# Substitutions in a nanobody against the thioesterase YigI

The target is the medium/long-chain acyl-CoA thioesterase YigI from Hyphomicrobiales.

Target sequence: MTAPFDPAAAGWETVDMSEFMDLIGPVWQRADAAGLLHGLVVEGKHRNRNGVVHGGVMATLLDMALGRVAAEAQGGRRQATISLDLQFLAPVETGEFLVAEGRVVRATRSILFMQGTLRVEDRVCAVGQGVWKILGT

Starting nanobody, numbered sequentially rather than by an antibody scheme: QVQLVESGGGLVQPGGSLRLSCAASGFTLSENIVTWVRQAPGKGPEWIAVIYQLGGTMRTDSTKGRFTISRDNAKNTLYLQMTSLKPEDTALYYCAKKKSLLTPEFYRGPGTQVTVSS

Modelled complex:
């Protein structure tokens, strides 16, 4: 058994999150040429009954990641998730580093349409799309 | 076809300033996440700054706030304003955009050389 991936050694830093995300976490972030990325080292607590990552964990990571990308994309205004749809394409195993990437597809004055992926290295494990409401508009 | 063409590089003294440009064609800058990246001799690529579709930006900590990304949507041109330049900023600077969310690959330009020396 090889040593697990160490995000800190690869230039990732933990996100200062609390409440619900502490139960899932630690969540890691790193900015690069694709923009702000978020990652999760899959542990035993994330598994479903089949021994692979629970779909709810994948949805939680993507929801959080797309919300943060949405905030960065429009200068930090607060927003809330209206919808998020995912298609699960491949299982994720304990010890893998699951990475969320996202982008704005379209925006109105008060709505952001988002797309994103969850990936382990080059393997796309889920795709998602959703709608965020910009608060105070 | 997607094209990115950088310009504005050159030789500059330490402490100087430069503004790099990246002319984009084949896509709309304001509909994409677009990035400045640099690569020094013998080193791997290092992202510098990114601008999102709605104008939000992020930049790497390593440049200590000295570099600012911006764009002119009417000219479909990306900029990198560099100030307080240091010898360690010597590198090839290029702009890049993701091909899609389904691949880690990028389109990039040929780059423009920045050389900081006395």
């Amino acid at each position: 058994m090889t040593a697990p991936f160490d995000p800190a050694a690869a230039g990732w830093e933990t996100v200062d999150m609390s409440e619900f995300m502490d139960l899932i976490g630690p969540v890691w972030q790193r900015a690069d040429a694709a923009g702000l990325l978020h990652g999760l080292v899959v542990e035993g607590k994330h598994r479903n009954r089949n021994g692979v990552v629970h779909g709810g964990v994948m949805a939680t990571l993507l929801d959080m990641a797309l919300g943060r990308v949405a905030a960065e994309a429009q200068g930090g205004r607060r927003q809330a998730t209206i919808s998020l749809d995912l298609q699960f394409l491949a299982p994720v195993e304990t010890g893998e580093f699951l990475v969320a990437e996202g982008r704005v597809v379209r925006a109105t004055r008060s709505i952001l349409f988002m797309q994103g992926t969850l990936r382990v290295e080059d393997r796309v494990c889920a795709v998602g799309q959703g709608v965020w409401k910009i608060l105070g508009t | 076809q997607v094209q990115l063409v950088e310009s504005g590089g050159g030789l500059v003294q330490p402490g100087g300033s430069l503004r790099l440009s990246c002319a984009a064609s084949g896509f709309t800058l304001s509909e994409n996440i677009v990035t400045w990246v640099r690569q020094a001799p013998g080193k791997g690529p290092e992202w510098i700054a990114v601008i999102y579709q709605l104008g939000g930006t992020m930049r790497t900590d390593s440049t200590k706030g000295r570099f600012t990304i911006s764009r002119d949507n009417a000219k479909n041109t990306l900029y990198l304003q560099m100030t307080s330049l240091k010898p360690e900023d010597t590198a090839l600077y290029y702009c890049a955009k993701k091909k899609s969310l389904l691949t880690p690959e990028f389109y990039r330009g040929p780059g423009t050389q920045v050389t900081v020396s006395s």

Every structure and binding outcome here is a computed prediction, not a measurement.

1. What happens on changing the nanobody's glutamine 53 to tryptophan? This CDR2 residue rests against target Val104 and hydrogen-bonds to its backbone. Computed binding goes down sharply, and no reliable pose emerges. The large ring probably fits poorly where a slender polar chain sat. The starting sequence remains the working design, which changes only when a variant outperforms it.

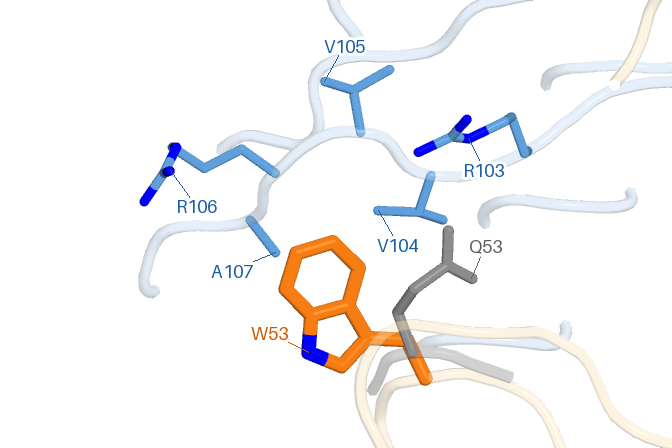
Glutamine 53 to tryptophan near target Arg103, Val104 and Arg106, with the old side chain gray, the new one orange and target residues blue. Throughout, dashed lines are the polar contacts of just the one model drawn; the description keeps to bonds found in a majority of the models.

2. What about glycine 55 to tyrosine, lysine 98 to arginine and leucine 102 to serine together? Lys98, in CDR3, touches target Ala34 and forms a salt bridge with Glu101, close to the like-charged Arg119. Gly55 grazes target Ala73, and Leu102 brushes the strands around target Thr117 and Val124. The variant is a far poorer predicted binder. It cannot be placed with confidence, and no single substitution can be blamed.

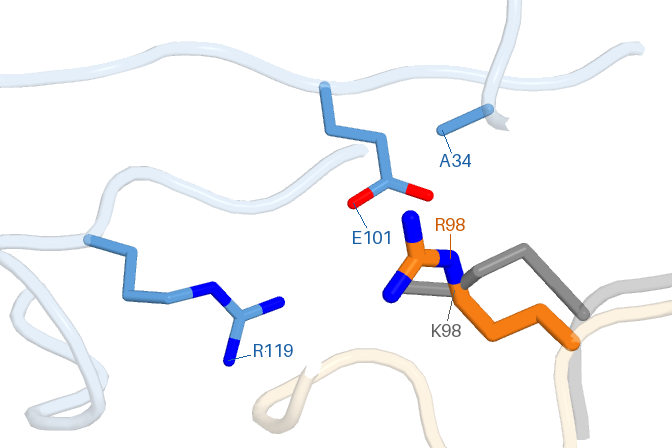
Lysine 98 to arginine, laid onto the earlier design's pose beside target Ala34, Glu101 and Arg119.

3. How does tyrosine 52 to alanine fare alongside leucine 102 to isoleucine? Tyr52, in CDR2, hydrogen-bonds to the backbone of target Leu36 and lies against the helix at Glu72 and Ala73, while the nanobody's Leu102 makes only glancing contact. The pair underperforms badly in silico, leaving the pose uncertain. Losing the ring and its hydrogen bond is the likelier cause, though it is not tested alone.

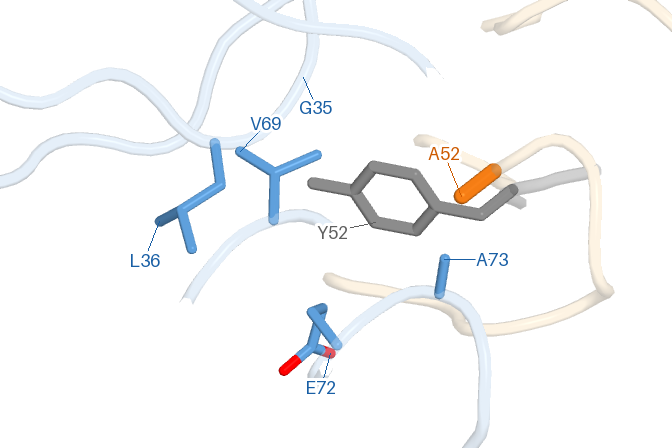
Tyrosine 52 to alanine, with target Leu36, Glu72 and Ala73.

4. What follows from changing methionine 58 to glutamate? Met58, in CDR2, nestles against target Ala31, Leu36 and Glu72. The calculation disfavors the substitution and gives no dependable complex. A negative charge plausibly sits poorly between the target's nonpolar leucine and its own glutamate.

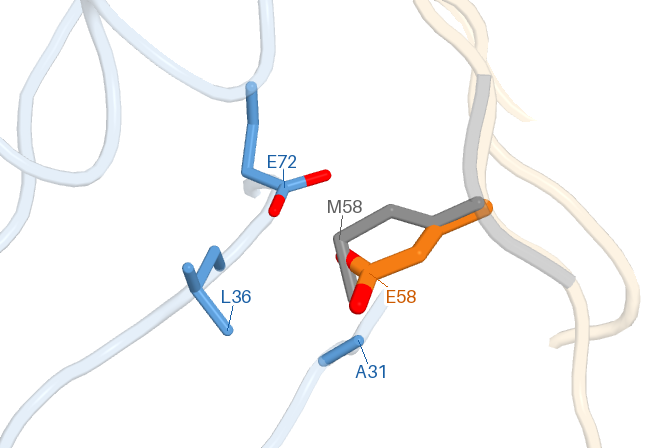
Methionine 58 to glutamate, with target Ala31, Leu36 and Glu72.

5. How does the interface respond to phenylalanine 106 to tryptophan? Phe106, in CDR3, covers Ala33 and Ala34 in a target loop. Computed binding falls steeply. There is no trustworthy pose to inspect, but the space against these small residues may not admit a larger ring.

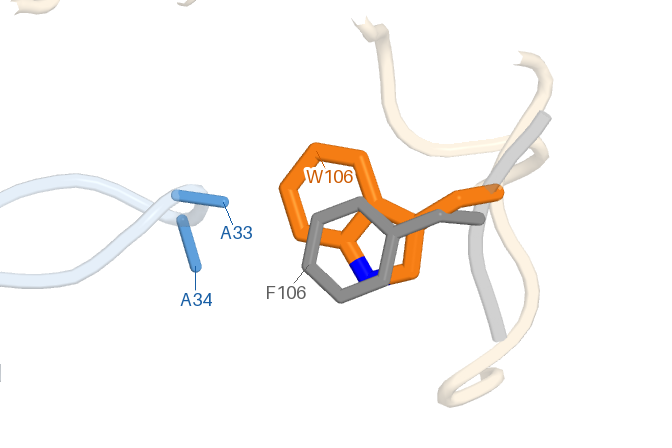
Phenylalanine 106 to tryptophan beside target Ala33 and Ala34.

6. What does methionine 58 to leucine do? The methionine contacts target Ala31, Leu36 and Glu72. This variant is a better predicted binder and becomes the working design. Leu58 keeps target Leu36 and Glu72 and trades Ala31 for Gly35, while the nanobody's framework Trp47 gains contact with target Ala33. An uncharged, less flexible side chain seems to suit this patch.

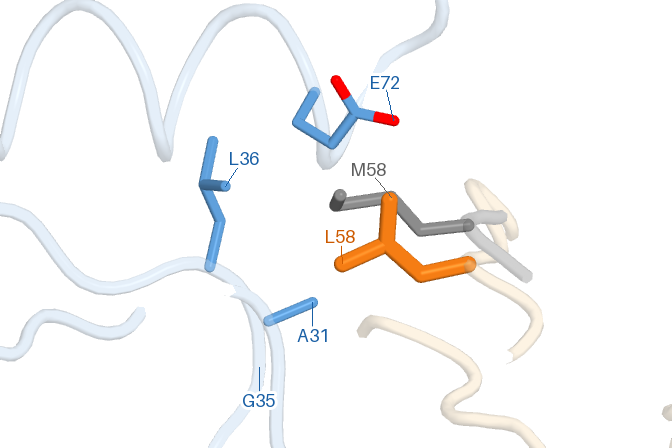
Methionine 58 to leucine among target Ala31, Gly35, Leu36 and Glu72.

7. What comes of leucine 101 to proline? Leu101, in CDR3, spans target Glu101, Arg103, Gln115 and Gly116, and its backbone hydrogen-bonds to Thr117. The variant is strongly disfavored by the calculation. Proline retains only target Arg103, and the nanobody's Thr35 loses its hydrogen bond to target Ala33. Proline's short reach and missing backbone NH probably cost more than a few new contacts elsewhere repay.

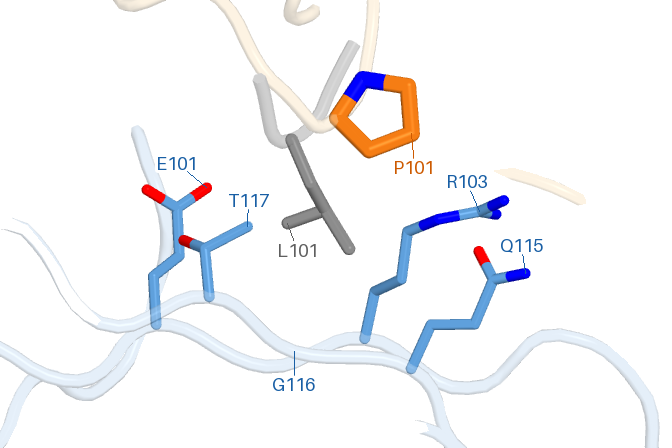
Leucine 101 to proline, with target Glu101, Arg103, Gln115 and Thr117.

8. How do isoleucine 33 to threonine, glutamine 53 to tyrosine and proline 104 to asparagine work together? Ile33, in CDR1, leans on target Arg103, Gln53 bonds to the backbone of target Val104, and Pro104, in CDR3, skims target Asp122. The combination underperforms in silico. Asn104 gains hydrogen bonds to target Arg119, Glu121 and Asp122, and Tyr53 lies against target Val104 and Arg106. However, Thr33 gives up the Arg103 contact, and nanobody positions 35 and 53 lose their bonds to the target backbone. These losses may outweigh the gains.

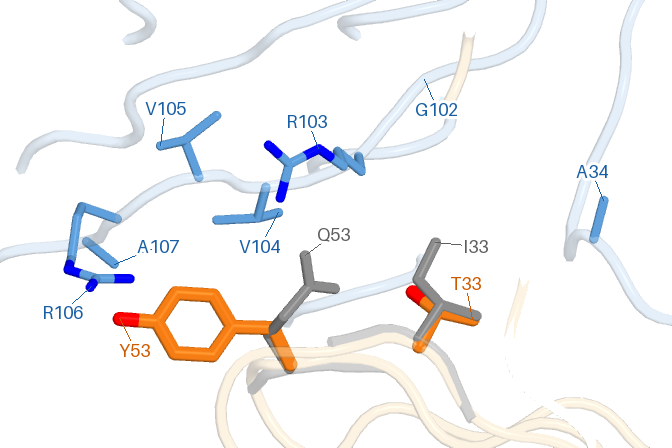
Glutamine 53 to tyrosine and isoleucine 33 to threonine, with target Ala34, Arg103, Val104 and Arg106.

9. What is the effect of threonine 35 to aspartate? Thr35, in CDR1, touches target Ala33 and hydrogen-bonds to its backbone. Computed binding drops a long way, with no convincing placement of the nanobody. Burying a charge against this alanine is a likely penalty.

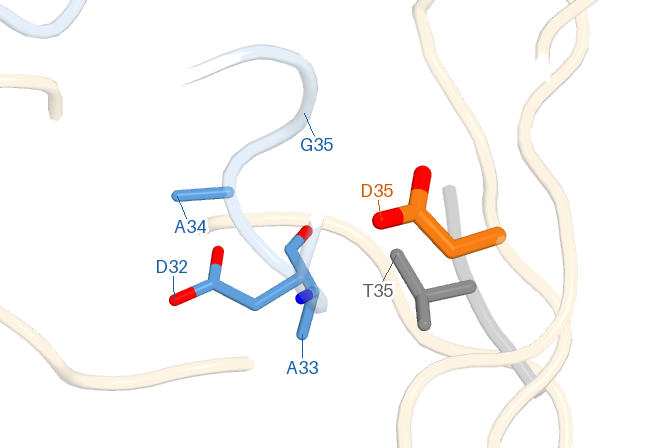
Threonine 35 to aspartate beside target Asp32, Ala33 and Ala34.

10. Where does leucine 101 to histidine lead? The leucine lies across the target strands at Glu101, Arg103, Gln115 and Gly116, with a backbone bond to Thr117. The result is a much poorer predicted binder. His101 holds only target Arg103, and the nanobody's Thr35 again loses its hydrogen bond. Since histidine has a backbone NH, its resemblance to the proline result suggests that leucine's shape and nonpolar character matter.

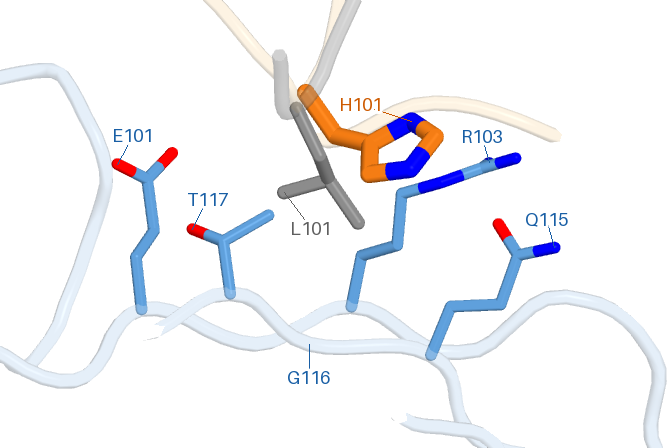
Leucine 101 to histidine, with target Glu101, Arg103, Gln115 and Thr117.

11. What if isoleucine 33 to leucine, threonine 35 to alanine and leucine 54 to glycine are combined? Ile33 meets target Arg103, Thr35 bonds to target Ala33, and Leu54, in CDR2, touches target Gln74 and Ala107. The variant outperforms the working design in silico, and all three substitutions carry forward. Leu33 now rests on target Ala34, Ala35 contacts target Ala33 without a hydrogen bond, and Gly54 hardly reaches the helix. Tyr52 adds target Val69 and Leu101 adds packing on target Thr117, while contacts with target Gly35 are lost. The nanobody may settle differently, but the credit cannot be divided.

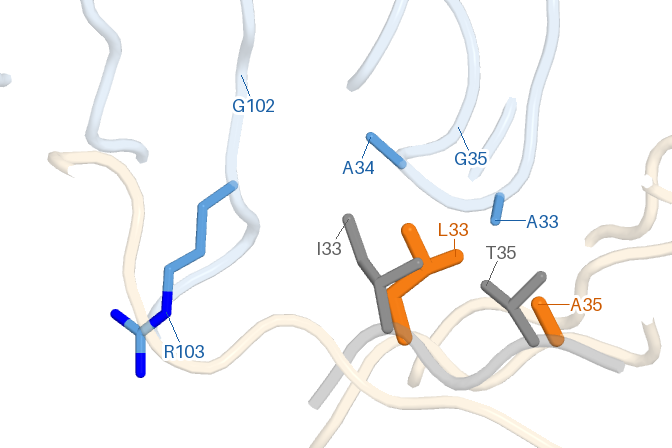
Isoleucine 33 to leucine and threonine 35 to alanine, with target Ala33, Ala34 and Arg103.

12. How does proline 104 to leucine compare? In the working design, Pro104 has no consistent contact with the target. Computed binding goes up, and the substitution is kept. Leu104 lies against target Arg119, while Gln53 gains target Arg106 but loses its hydrogen bond to Val104. Leucine probably extends the interface by covering the nonpolar stem of Arg119.

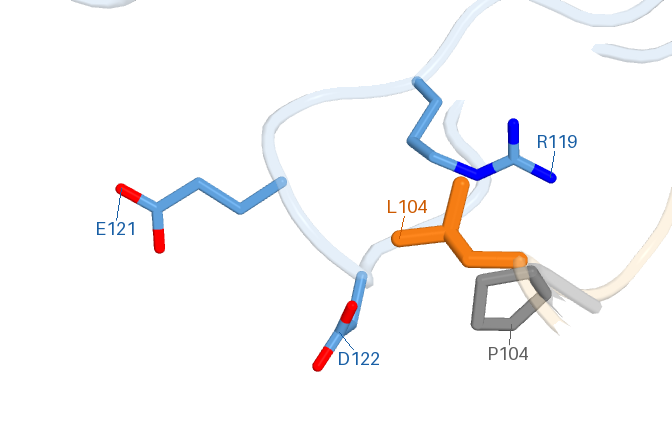
Proline 104 to leucine near target Arg119, Glu121 and Asp122.

13. What results from glutamine 53 to glutamate with glycine 54 to leucine? Gln53 touches target Val104 and Arg106, and Gly54 only brushes target Ala73 and Gln74. The calculation favors the pair, which enters the working design. Glu53 forms a salt bridge with target Arg103 while staying against Val104, and the restored Leu54 regains target Gln74 and Ala107. CDR3 also picks up target Gly102 and Asp122. Charge pairing and recovered packing could both contribute.

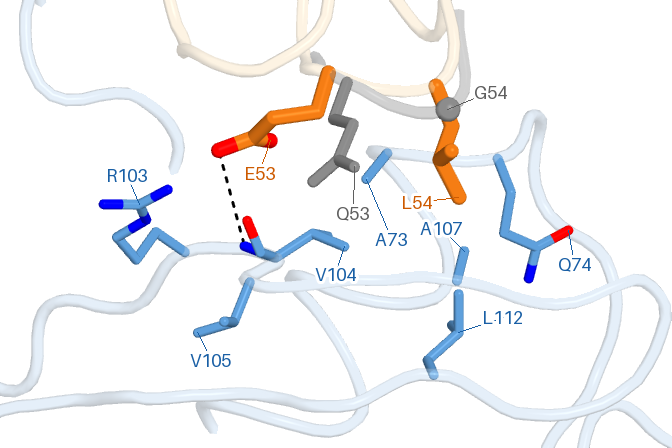
Glutamine 53 to glutamate and glycine 54 to leucine, with target Gln74, Arg103, Val104 and Ala107.

14. What about leucine 54 to aspartate with glycine 55 to methionine? Leu54 sits against target Gln74 and Ala107, and Gly55 just reaches target Ala73. This variant underperforms by a wide margin in silico. Asp54 touches target Ala73 and Ala107 and hydrogen-bonds to Gln74, while Met55 finds no steady partner, so the contacts do not explain the drop. Partly burying a charge may be costly, or the loop may need the flexibility of Gly55.

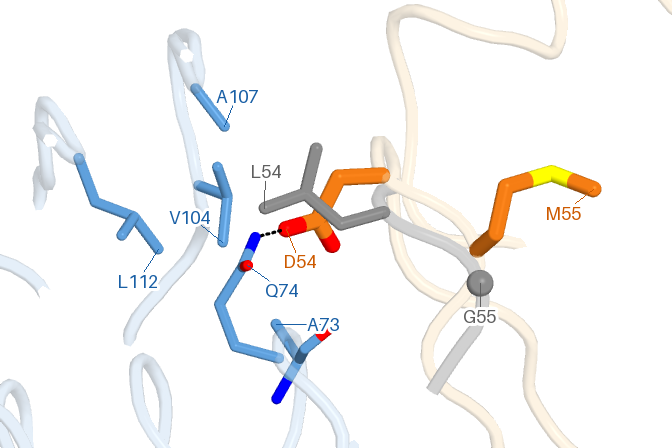
Leucine 54 to aspartate and glycine 55 to methionine, with target Ala73, Gln74 and Ala107.

15. How does tyrosine 52 to leucine fare? Tyr52 bonds to the backbone of target Leu36 and covers Val69, Glu72 and Ala73. Computed binding goes down, so tyrosine stays. Leu52 keeps target Glu72 and Ala73 but loses Val69 and the hydrogen bond. Although nearby nanobody residues gain contacts, leucine apparently does only part of tyrosine's job.

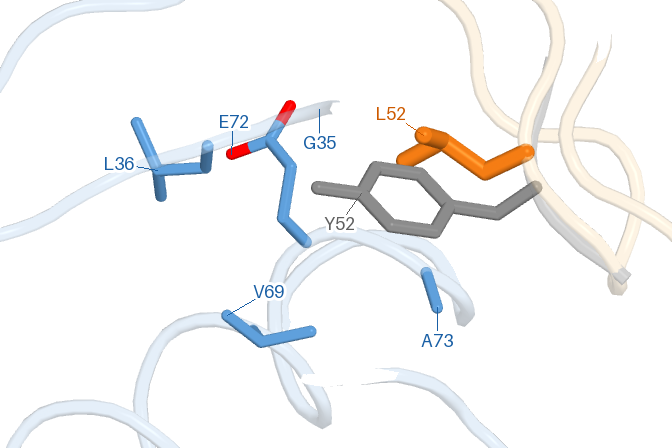
Tyrosine 52 to leucine, with target Leu36, Val69, Glu72 and Ala73.

The best design overall is variant 13, a far better predicted binder than the start. It carries isoleucine 33 to leucine, threonine 35 to alanine, glutamine 53 to glutamate, methionine 58 to leucine and proline 104 to leucine.

Final sequence: QVQLVESGGGLVQPGGSLRLSCAASGFTLSENLVAWVRQAPGKGPEWIAVIYELGGTLRTDSTKGRFTISRDNAKNTLYLQMTSLKPEDTALYYCAKKKSLLTLEFYRGPGTQVTVSS

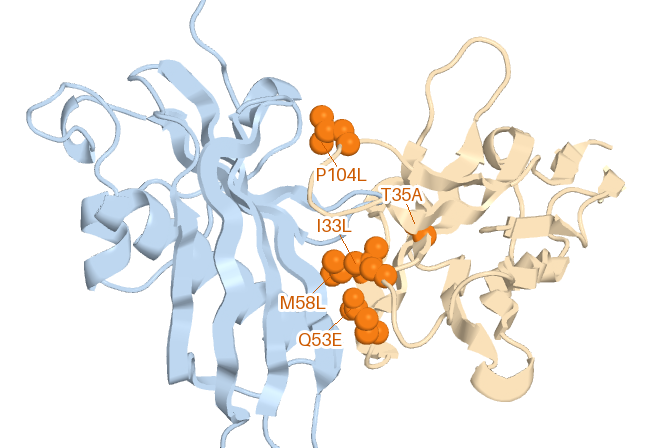
The whole final complex, with the target pale blue, the nanobody pale orange and side chains that differ from the start as orange spheres.

Against this target, the predictions favor close nonpolar packing with a few well-placed polar links. Single substitutions give the clearest support: tyrosine at nanobody position 52 joins the target helix to the Leu36 backbone, leucine at 58 meets target Leu36 and Glu72, leucine at 101 spans the strands, leucine at 104 covers target Arg119, and phenylalanine at 106 fits the Ala33–Ala34 loop. In the best model, the nanobody's Leu33, Ala35, Trp47 and Val50 surround that same loop, and Leu54 reaches target Gln74 and Ala107. Its Glu53 and Lys98 pair with target Arg103 and Glu101, respectively, though neither pairing is tested alone.

The predictions disfavor acidic residues at nanobody positions 35 and 58, tryptophan at 53 or 106, and proline or histidine at 101. Bulky replacements for Gly55 also look risky, although they appear only alongside other substitutions.